The target is a LysR family transcriptional regulator from the Asgard group, possibly a single domain of it.

Target sequence: MSSSDEVLAKVAPEWKLWLEYDGEYVFGPGAYAILKSIDEEGTITAGAAALDMSYRYAWGIVKDIEKKLGVRILETYRGGNVGGGGAKITPEGRKLMNLFAAAKNKLESATADFRNES

Starting nanobody, numbered sequentially along the chain: QVQLVESGGGLVQAGGSLRLSCAASGFTSDDYYMHWYRQAPGKEREWVAAIDAKDGDTHYADSVKGRFTISRDNAKNTVYLQMNSLKPEDTAVYYCNVEILEEDGEIYSYWGQGTQVTVSA

Modelled complex:
């Protein structure tokens, strides 16, 4: 078998996933990671820190999605003197995360056979 | 102490206009978003509009785009909601909300007590 045949046997398809609304990009892997991190950490600032990003960048990503969709995907809670603030994924935010995760799983399954063919 | 006081609600006929105000006090940060929400009787509270205090960027729910305008008076730390072409379905208690970064490095949310808007047919 030629060395070119061995190289080509290792070529496999890859993909990129994002969600659109009305033909416009609204949600991708970065947004998923940000929301997942906020959900796990309980605040925007801690969620951003866990990803080594500024809170302003993470907050801005969430707000941009909300602007494009006209809904809240993340809500914050009162904190103040008794402790830090809180953040909770809204039902709409959860639906976006679930749609992204489900689509990702289907794409992974659909392409898995190509990576196992050698 | 953060305080939000809404004003400007009232009774107006369909097709009319109304301007709501939210006077904010008790903080000095410019890292905040100001929101308007509304809640009609028997319905869940619904987000209406937002403004980023730092750069003035505005956001709207689809149901109010083109009819409502959120704005901010930097000098008075006051946010407005100009409501035009009002419909009976805009009838609700309107609430002001702030999401603000405080000096401890956390983002907090505070609410006003609301102002009633009633749109008659």
């Amino acid at each position: 078998m030629s060395s070119s045949d061995e190289v080509l046997a290792k070529v496999a398809p890859e993909w990129k996933l994002w969600l659109e609304y009305d033909g416009e990009y609204v949600f991708g892997p970065g947004a998923y990671a940000i929301l997942k991190s906020i959900d796990e950490e309980g605040t925007i600032t801690a969620g951003a820190a866990a990803l080594d990003m500024s809170y302003r960048y993470a907050w801005g990503i969430v707000k941009d999605i909300e602007k494009k969709l006209g809904v809240r995907i993340l809500e914050t809670y009162r904190g103040g003197n008794v402790g830090g603030g809180g953040a909770k994924i809204t039902p709409e935010g959860r639906k976006l995360m679930n749609l992204f995760a489900a689509a990702k799983n289907k794409l992974e399954s659909a392409t898995a056979d190509f990576r196992n063919e050698s | 102490q953060v305080q939000l006081v809404e004003s400007g609600g009232g009774l107006v006929q369909a097709g009319g206009s109304l301007r709501l105000s939210c006077a904010a006090s008790g903080f000095t940060s410019d890292d905040y978003y100001m929101h308007w929400y509304r809640q009609a009787p028997g319905k869940e509270r619904e987000w209406v509009a937002a403004i980023d205090a730092k750069d003035g960027d505005t956001h709207y729910a689809d149901s109010v785009k083109g009819r409502f305008t959120i704005s901010r008076d930097n000098a008075k730390n006051t946010v407005y909601l100009q409501m035009n072409s009002l419909k009976p379905e805009d009838t609700a208690v309107y609430y002001c909300n702030v999401e603000i970064l405080e000096e401890d490095g956390e983002i907090y949310s505070y609410w006003g007590q609301g102002t009633q808007v009633t749109v008659s047919a």

All structures and binding effects described here are computed predictions, not measurements.

## Variant 1

What happens to binding with E to D at position 99, L to Y at 101, G to I at 105 and Y to G at 108, all in the binder's CDR3?

Prediction: Binding is greatly impaired. In the starting binder, E99 forms salt bridges with target K63 and R72 and a hydrogen bond with T76. Binder L101 rests against target Y55, G105 grazes T45, and Y108 lies on G84 and G85. The shorter aspartate may not reach its partners, but the variant has no reliable pose and no one substitution can be blamed.

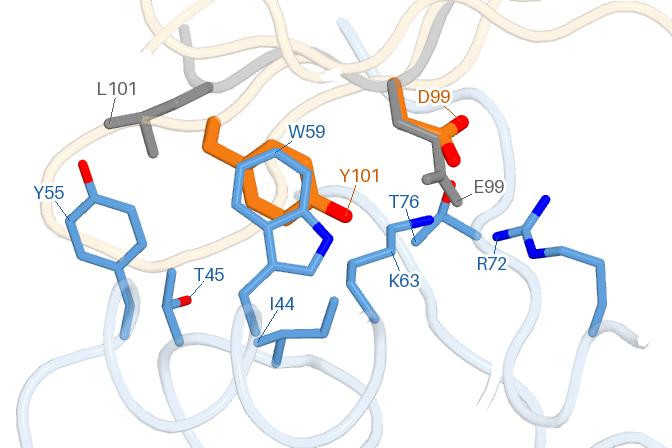
E to D at 99 and L to Y at 101, overlaid on the earlier pose near target Y55, K63, R72 and T76, with old side chains gray, new ones orange and target residues blue. These views use one predicted model apiece and draw its polar contacts as dashes; the text follows the consensus of the predictions, so the two can differ.

## Variant 2

What affinity change is expected from L to F at position 101 alone?

Prediction: A decrease. The starting leucine packs against target Y55. A rigid aromatic ring may fit that spot less easily, though no dependable pose emerges to show how.

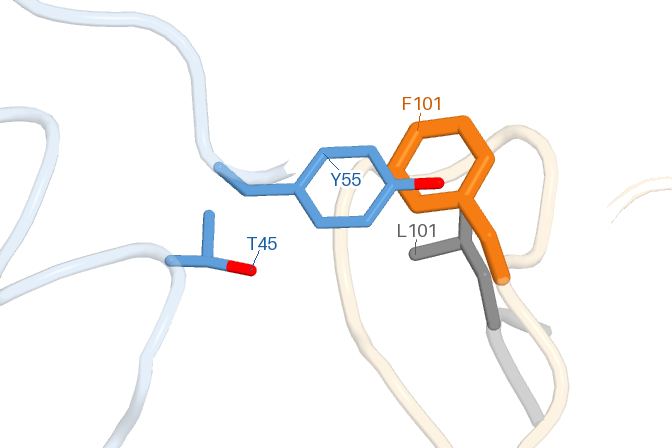
L to F at 101, beside target T45 and Y55.

## Variant 3

Is Y to G at position 108 worth synthesizing for tighter binding?

Prediction: No, it probably binds worse. Glycine removes the ring that lies on target G84 and G85, and it may also make CDR3 floppier. The variant's placement is too uncertain to separate these effects.

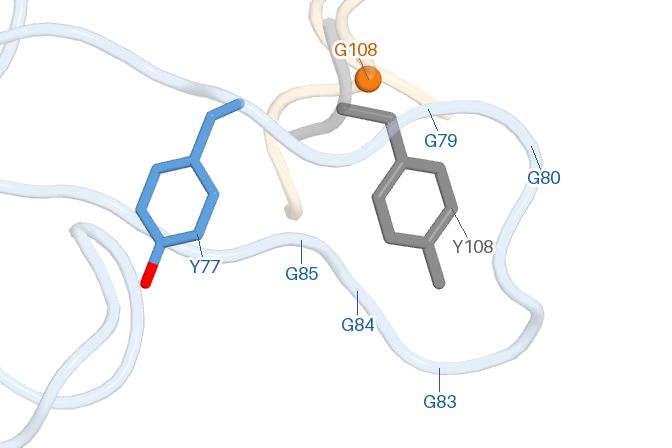
Y to G at 108, near target Y77, G84 and G85.

## Variant 4

Do D to Y at position 31, Y to Q at 108, S to A at 109 and Y to R at 110 together weaken or strengthen binding?

Prediction: They weaken it sharply. Binder D31, in CDR1, hydrogen-bonds to target Y55 and pairs with R56. In CDR3, Y108 covers target G84 and G85, S109 bonds to the T76 backbone and packs against T76 and Y77, and Y110 brushes R78. With all of these altered and no credible pose, the cause stays open.

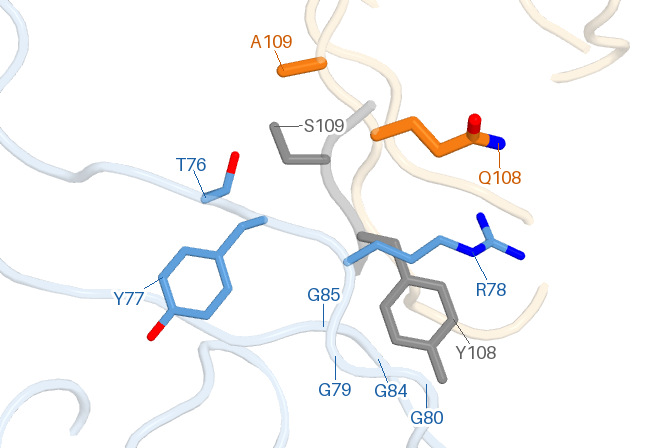
S to A at 109 and Y to Q at 108, near target T76, Y77, R78 and G85.

## Variant 5

Would you expect K to Q at position 54, H to Q at 59, E to H at 99 and Y to W at 108 to destabilise the complex?

Prediction: Yes, probably severely. In CDR2, binder K54 only skims target R56, while H59 leans on K67. Histidine at 99 removes the negative charge facing target K63 and R72, and tryptophan at 108 adds bulk by G84 and G85. The lost charge is a plausible cause, but it is not isolated and the pose is unresolved.

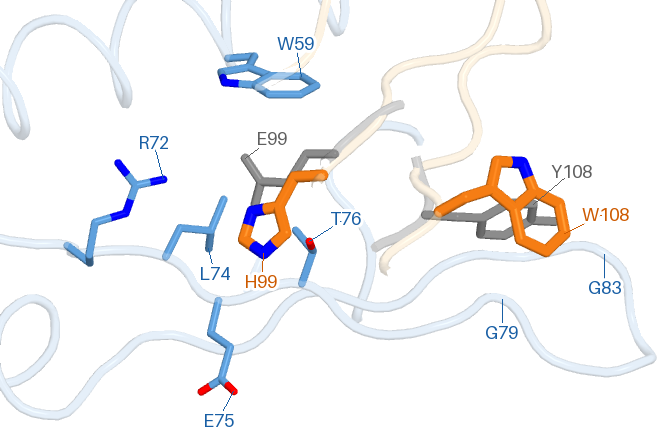
Y to W at 108 and E to H at 99, near target W59, R72, T76 and G83.

## Variant 6

Hypothetically, would D to N at position 31 make this binder better or worse?

Prediction: Worse. Asparagine could still hydrogen-bond to target Y55, but it cannot form aspartate's salt bridge with R56. It probably gives up that attraction with nothing in exchange, although its pose is uncertain.

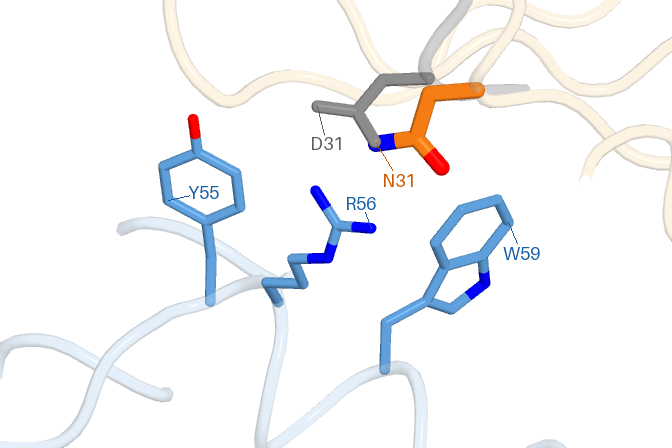
D to N at 31, beside target Y55, R56 and W59.

## Variant 7

What does E to R at position 106, in CDR3, do to binding?

Prediction: It impairs binding. The glutamate hydrogen-bonds to target T43 and T45 and packs against T43. Arginine is longer, positive and a hydrogen-bond donor, so it likely suits these threonines less well. No trustworthy pose is found.

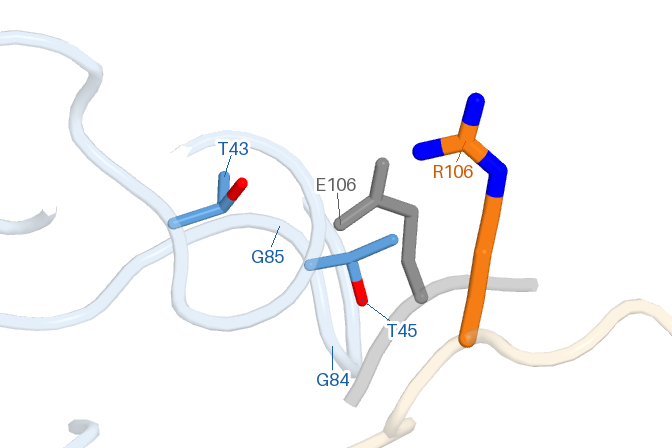
E to R at 106, beside target T43 and T45.

## Variant 8

What affinity change is expected from H to W at position 59?

Prediction: A large increase. Both histidine and tryptophan at this CDR2 position pack against target K67. The partner is the same, so the gain may come from the broader ring covering more of the lysine's hydrocarbon chain. This variant becomes the best design so far, and later substitutions build on it.

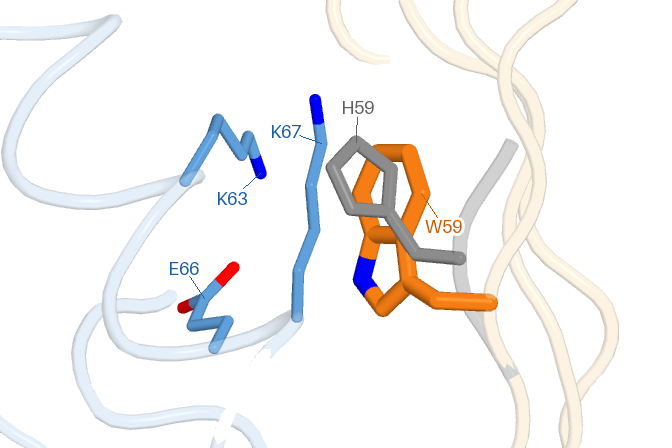
H to W at binder position 59, near target K63, E66 and K67.

## Variant 9

Is L to R at position 101 worth synthesizing for tighter binding?

Prediction: Probably not, as binding looks unchanged. Arginine packs against target Y55 just as leucine does. Its long, flexible chain seems an adequate substitute, with no evident benefit from the charge. The best design so far keeps leucine.

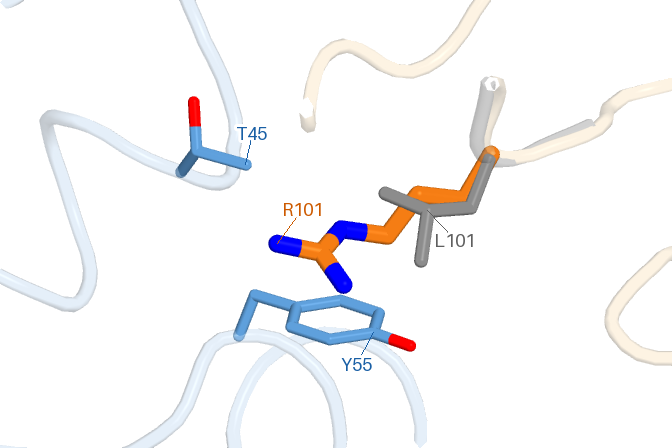
L to R at 101, beside target T45 and Y55.

## Variant 10

Do L to I at position 101, G to P at 105, I to Q at 107 and S to G at 109 weaken or strengthen binding?

Prediction: They weaken it greatly. The binder shifts, so residue 101 moves from target Y55 to W59, and residue 105 from the edge of T45 onto Y55. Binder I107 had packed against target I44, T45 and W59, and S109 against T76 and Y77, but their replacements merely graze R78. Binder Y110 gains packing on target R78, while D31 loses its bond to Y55 and E99 loses its packing and backbone bond with T76. The damage is too widespread to assign to one substitution.

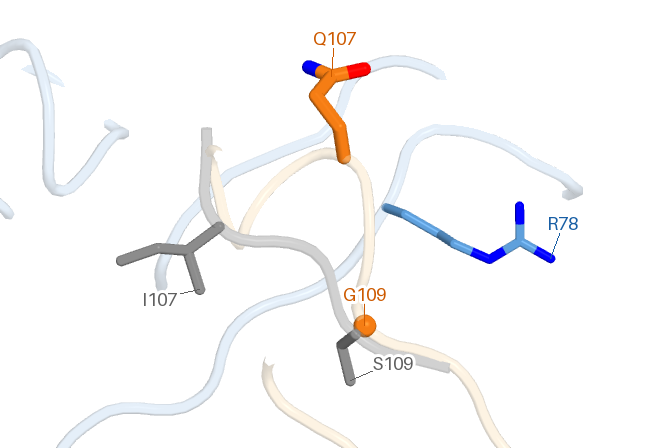
I to Q at 107 and S to G at 109, near target R78, with the old binder overlaid on the new pose.

## Variant 11

Would you expect Y to A at position 108 to destabilise the complex?

Prediction: No, the complex is likely stabilised. Tyrosine packs against target R78, G84 and G85, whereas alanine only brushes T76, Y77, R78 and G85. Binder E99 loses a bond to the target's T76 backbone, but E106 gains a hydrogen bond and packing with T43, and I107 reaches Y55. Alanine may let the loop settle without making it as flexible as glycine, which was tried in the starting design. This is now the best design so far.

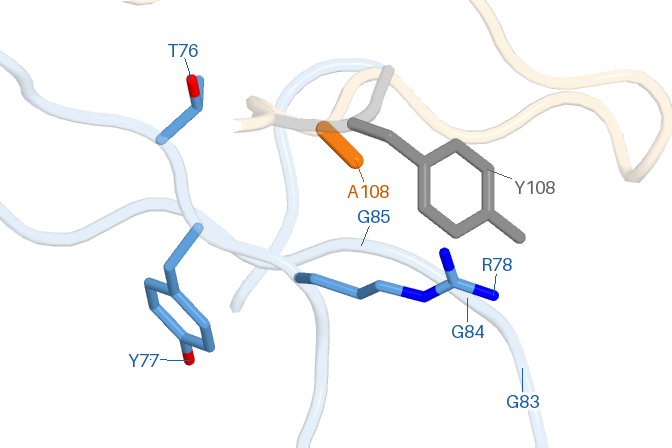
Y to A at 108, near target T76, Y77, R78 and G85.

## Variant 12

Hypothetically, would I to L at position 107 make this binder better or worse?

Prediction: Much worse. Isoleucine nestles among target I44, T45, Y55 and W59. Leucine keeps I44 and W59 and adds T76, but lets go of T45 and Y55. Binder D52 gains a salt bridge with target K67, yet framework W47 loses its packing on V71, E99 its packing on T76, and E106 its bond to T43. The two side chains are equal in size, so branching shape seems to matter here.

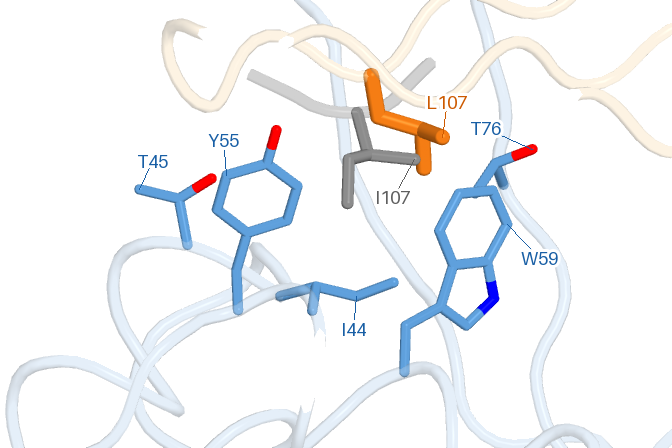
I to L at 107, among target I44, T45, Y55, W59 and T76.

## Variant 13

What happens to binding with D to Y at position 31, L to R at 101, G to E at 105 and E to D at 106?

Prediction: Binding is enhanced. Binder Y31 trades the salt bridge with target R56 for a bond to its backbone and packing against R56 and W59, a broad contact that asparagine's small side chain could hardly supply. Binder E105 replaces glycine's backbone bond to target T45 with a salt bridge to R78. Binder R101 stays on target Y55, and D106 keeps the bonds to T43 and T45.

Nearby, binder E99 gains packing on target W59, I107 on T76 and A108 on R78, while I107 loses packing on T45 and S109 on T76. No single substitution can take the credit, and all four are carried into the best design so far.

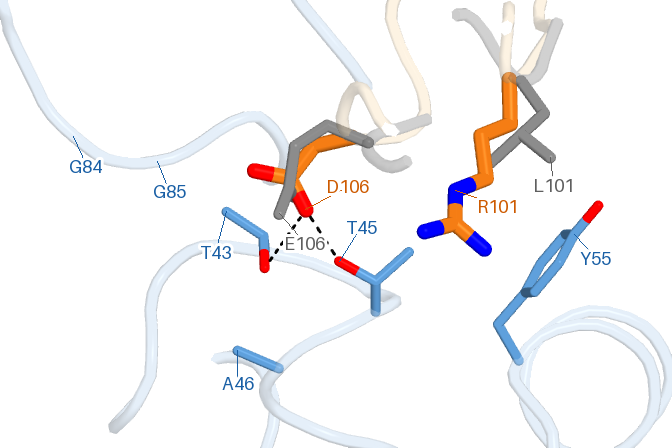
E to D at 106 and L to R at 101, near target T43, T45 and Y55.

## Variant 14

What affinity change is expected from D to E at position 30, D to Y at 57, I to L at 100 and I to N at 107?

Prediction: A large decrease. Binder D30 and I100 have only glancing contact with target R56 and W59, respectively. The other substitutions remove binder D57's salt bridge with target K67 and put a polar group where I107 meets I44, Y55, W59 and T76. Either could be costly, but there is no reliable pose to consult.

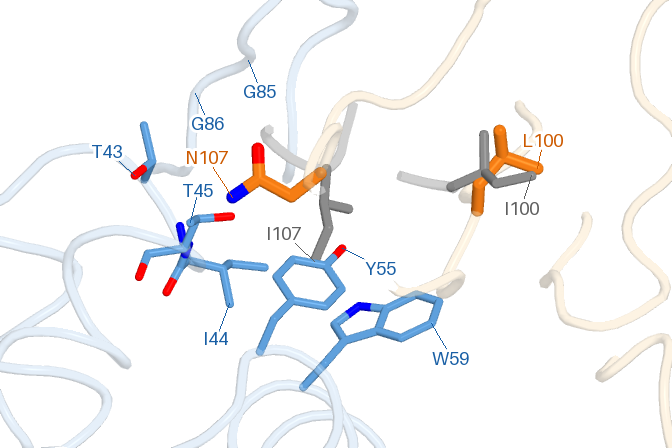
I to N at 107 and I to L at 100, near target I44, Y55 and W59.

## Variant 15

Is E to Q at position 99 worth synthesizing for tighter binding?

Prediction: No, it probably binds far worse. The glutamate packs against target W59 and T76, hydrogen-bonds to T76 and forms salt bridges with K63 and R72. Glutamine has nearly the same shape but is neutral. Although its pose is unresolved, this lone substitution points to the charge as the key feature.

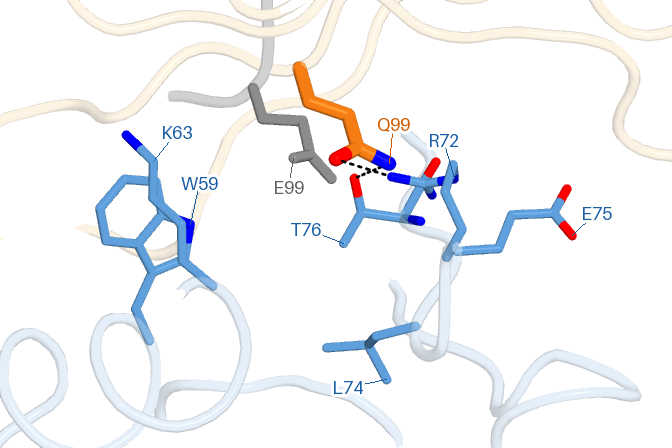
E to Q at 99, among target W59, K63, R72 and T76.

## Variant 16

Do Y to D at position 31, Y to V at 33, W to H at 59 and D to N at 106 weaken or strengthen binding?

Prediction: They weaken it severely. The binder loses the Y31 ring from target R56 and W59, the Y33 ring from W59 and K63, and its tryptophan from K67. The group facing target T43 and T45 also loses its charge. Undoing variant 8 probably contributes, but no convincing pose emerges and the effects cannot be separated.

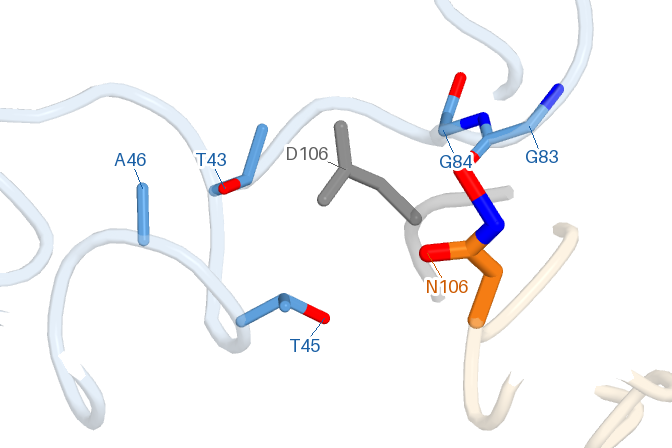
D to N at 106, beside target T43, T45 and A46.

## Variant 17

Would you expect H to Y at position 35, D to G at 55, I to N at 100 and I to T at 107 to destabilise the complex?

Prediction: Yes, probably by a wide margin. Binder Y35, in CDR1, keeps histidine's packing on target R72 and adds a hydrogen bond to K63. Binder residues 55 and 100 lose their faint contacts with target K67 and W59, and S109 swaps a backbone bond to T76 for packing on T76 and Y77. Threonine at 107 retains only target T76, abandoning I44, Y55 and W59. That lost hydrophobic contact is a likely cause, though it is not isolated here.

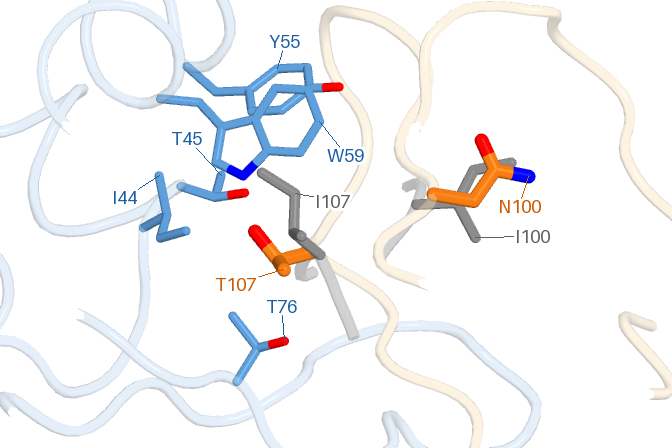
I to T at 107 and I to N at 100, near target I44, Y55, W59 and T76.

## Variant 18

Hypothetically, would I to V at position 100 make this binder better or worse?

Prediction: Neither. Both side chains only skim target W59, so trimming one carbon probably costs little. Binder E99 picks up a bond to the target's T76 backbone with no apparent benefit, and isoleucine stays.

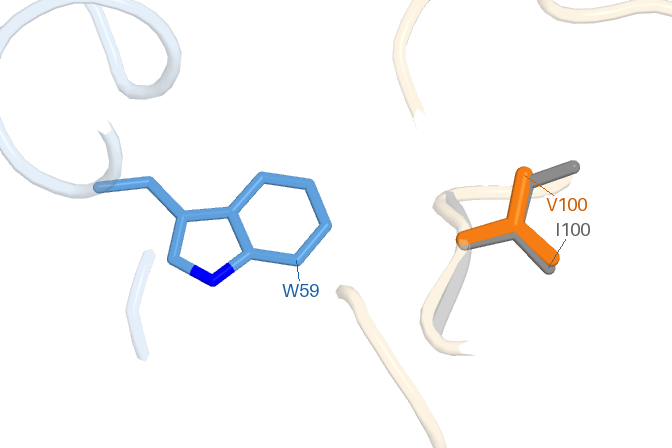
I to V at 100, near target W59.

## Variant 19

What does A to M at position 108 do to binding?

Prediction: It leaves binding about the same. Methionine keeps alanine's packing on target R78 and extends to G84 and G85, while binder E99 gains a bond to the T76 backbone. These extra contacts bring no clear reward, so alanine stays.

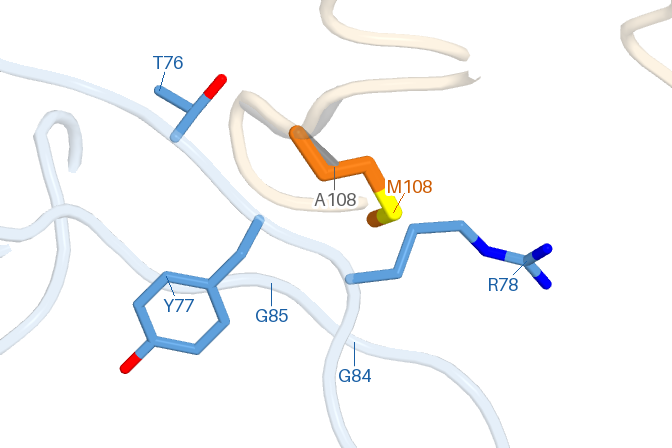
A to M at 108, near target R78, G84 and G85.

## What this target wants

The best design overall is variant 13, which also carries the substitutions from variants 8 and 11. It has a confidently modelled interface and is predicted to bind far better than the starting nanobody.

Final sequence: QVQLVESGGGLVQAGGSLRLSCAASGFTSDYYYMHWYRQAPGKEREWVAAIDAKDGDTWYADSVKGRFTISRDNAKNTVYLQMNSLKPEDTAVYYCNVEIREEDEDIASYWGQGTQVTVSA

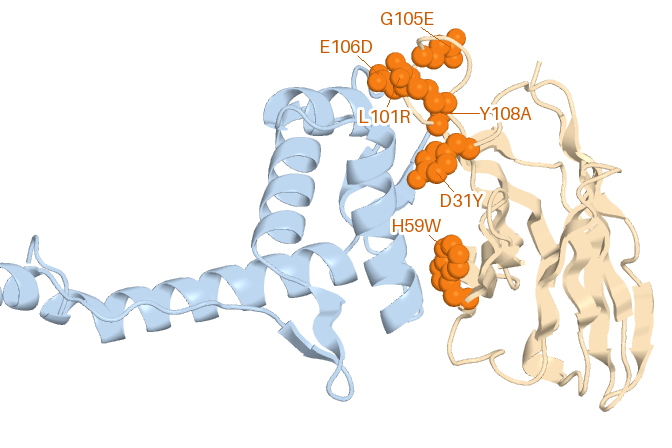
The whole final complex, with the target pale blue, the binder pale orange and side chains that differ from the start as orange spheres.

The predictions favor three features most clearly: glutamate at binder position 99, between target K63 and R72; isoleucine at 107, against target I44, Y55 and W59; and tryptophan at 59, over target K67.

Around these, the favored design has acidic side chains at 57, 105 and 106, facing target K67, R78 and the T43 and T45 pair, respectively. Tyrosines at 31 and 33 cover target W59, while binder H35, Y37 and W47 gather around target R72. Binder S109 hydrogen-bonds to target T76, and Y110 to R78. Most of these contacts are not tested individually.

Other positions allow some choice: leucine or arginine at 101, isoleucine or valine at 100, and alanine or methionine at 108, where alanine is favored over tyrosine. The predictions argue against neutralising position 99, reshaping 107 even to leucine, or placing asparagine at 31, phenylalanine at 101, arginine at 106 or glycine at 108.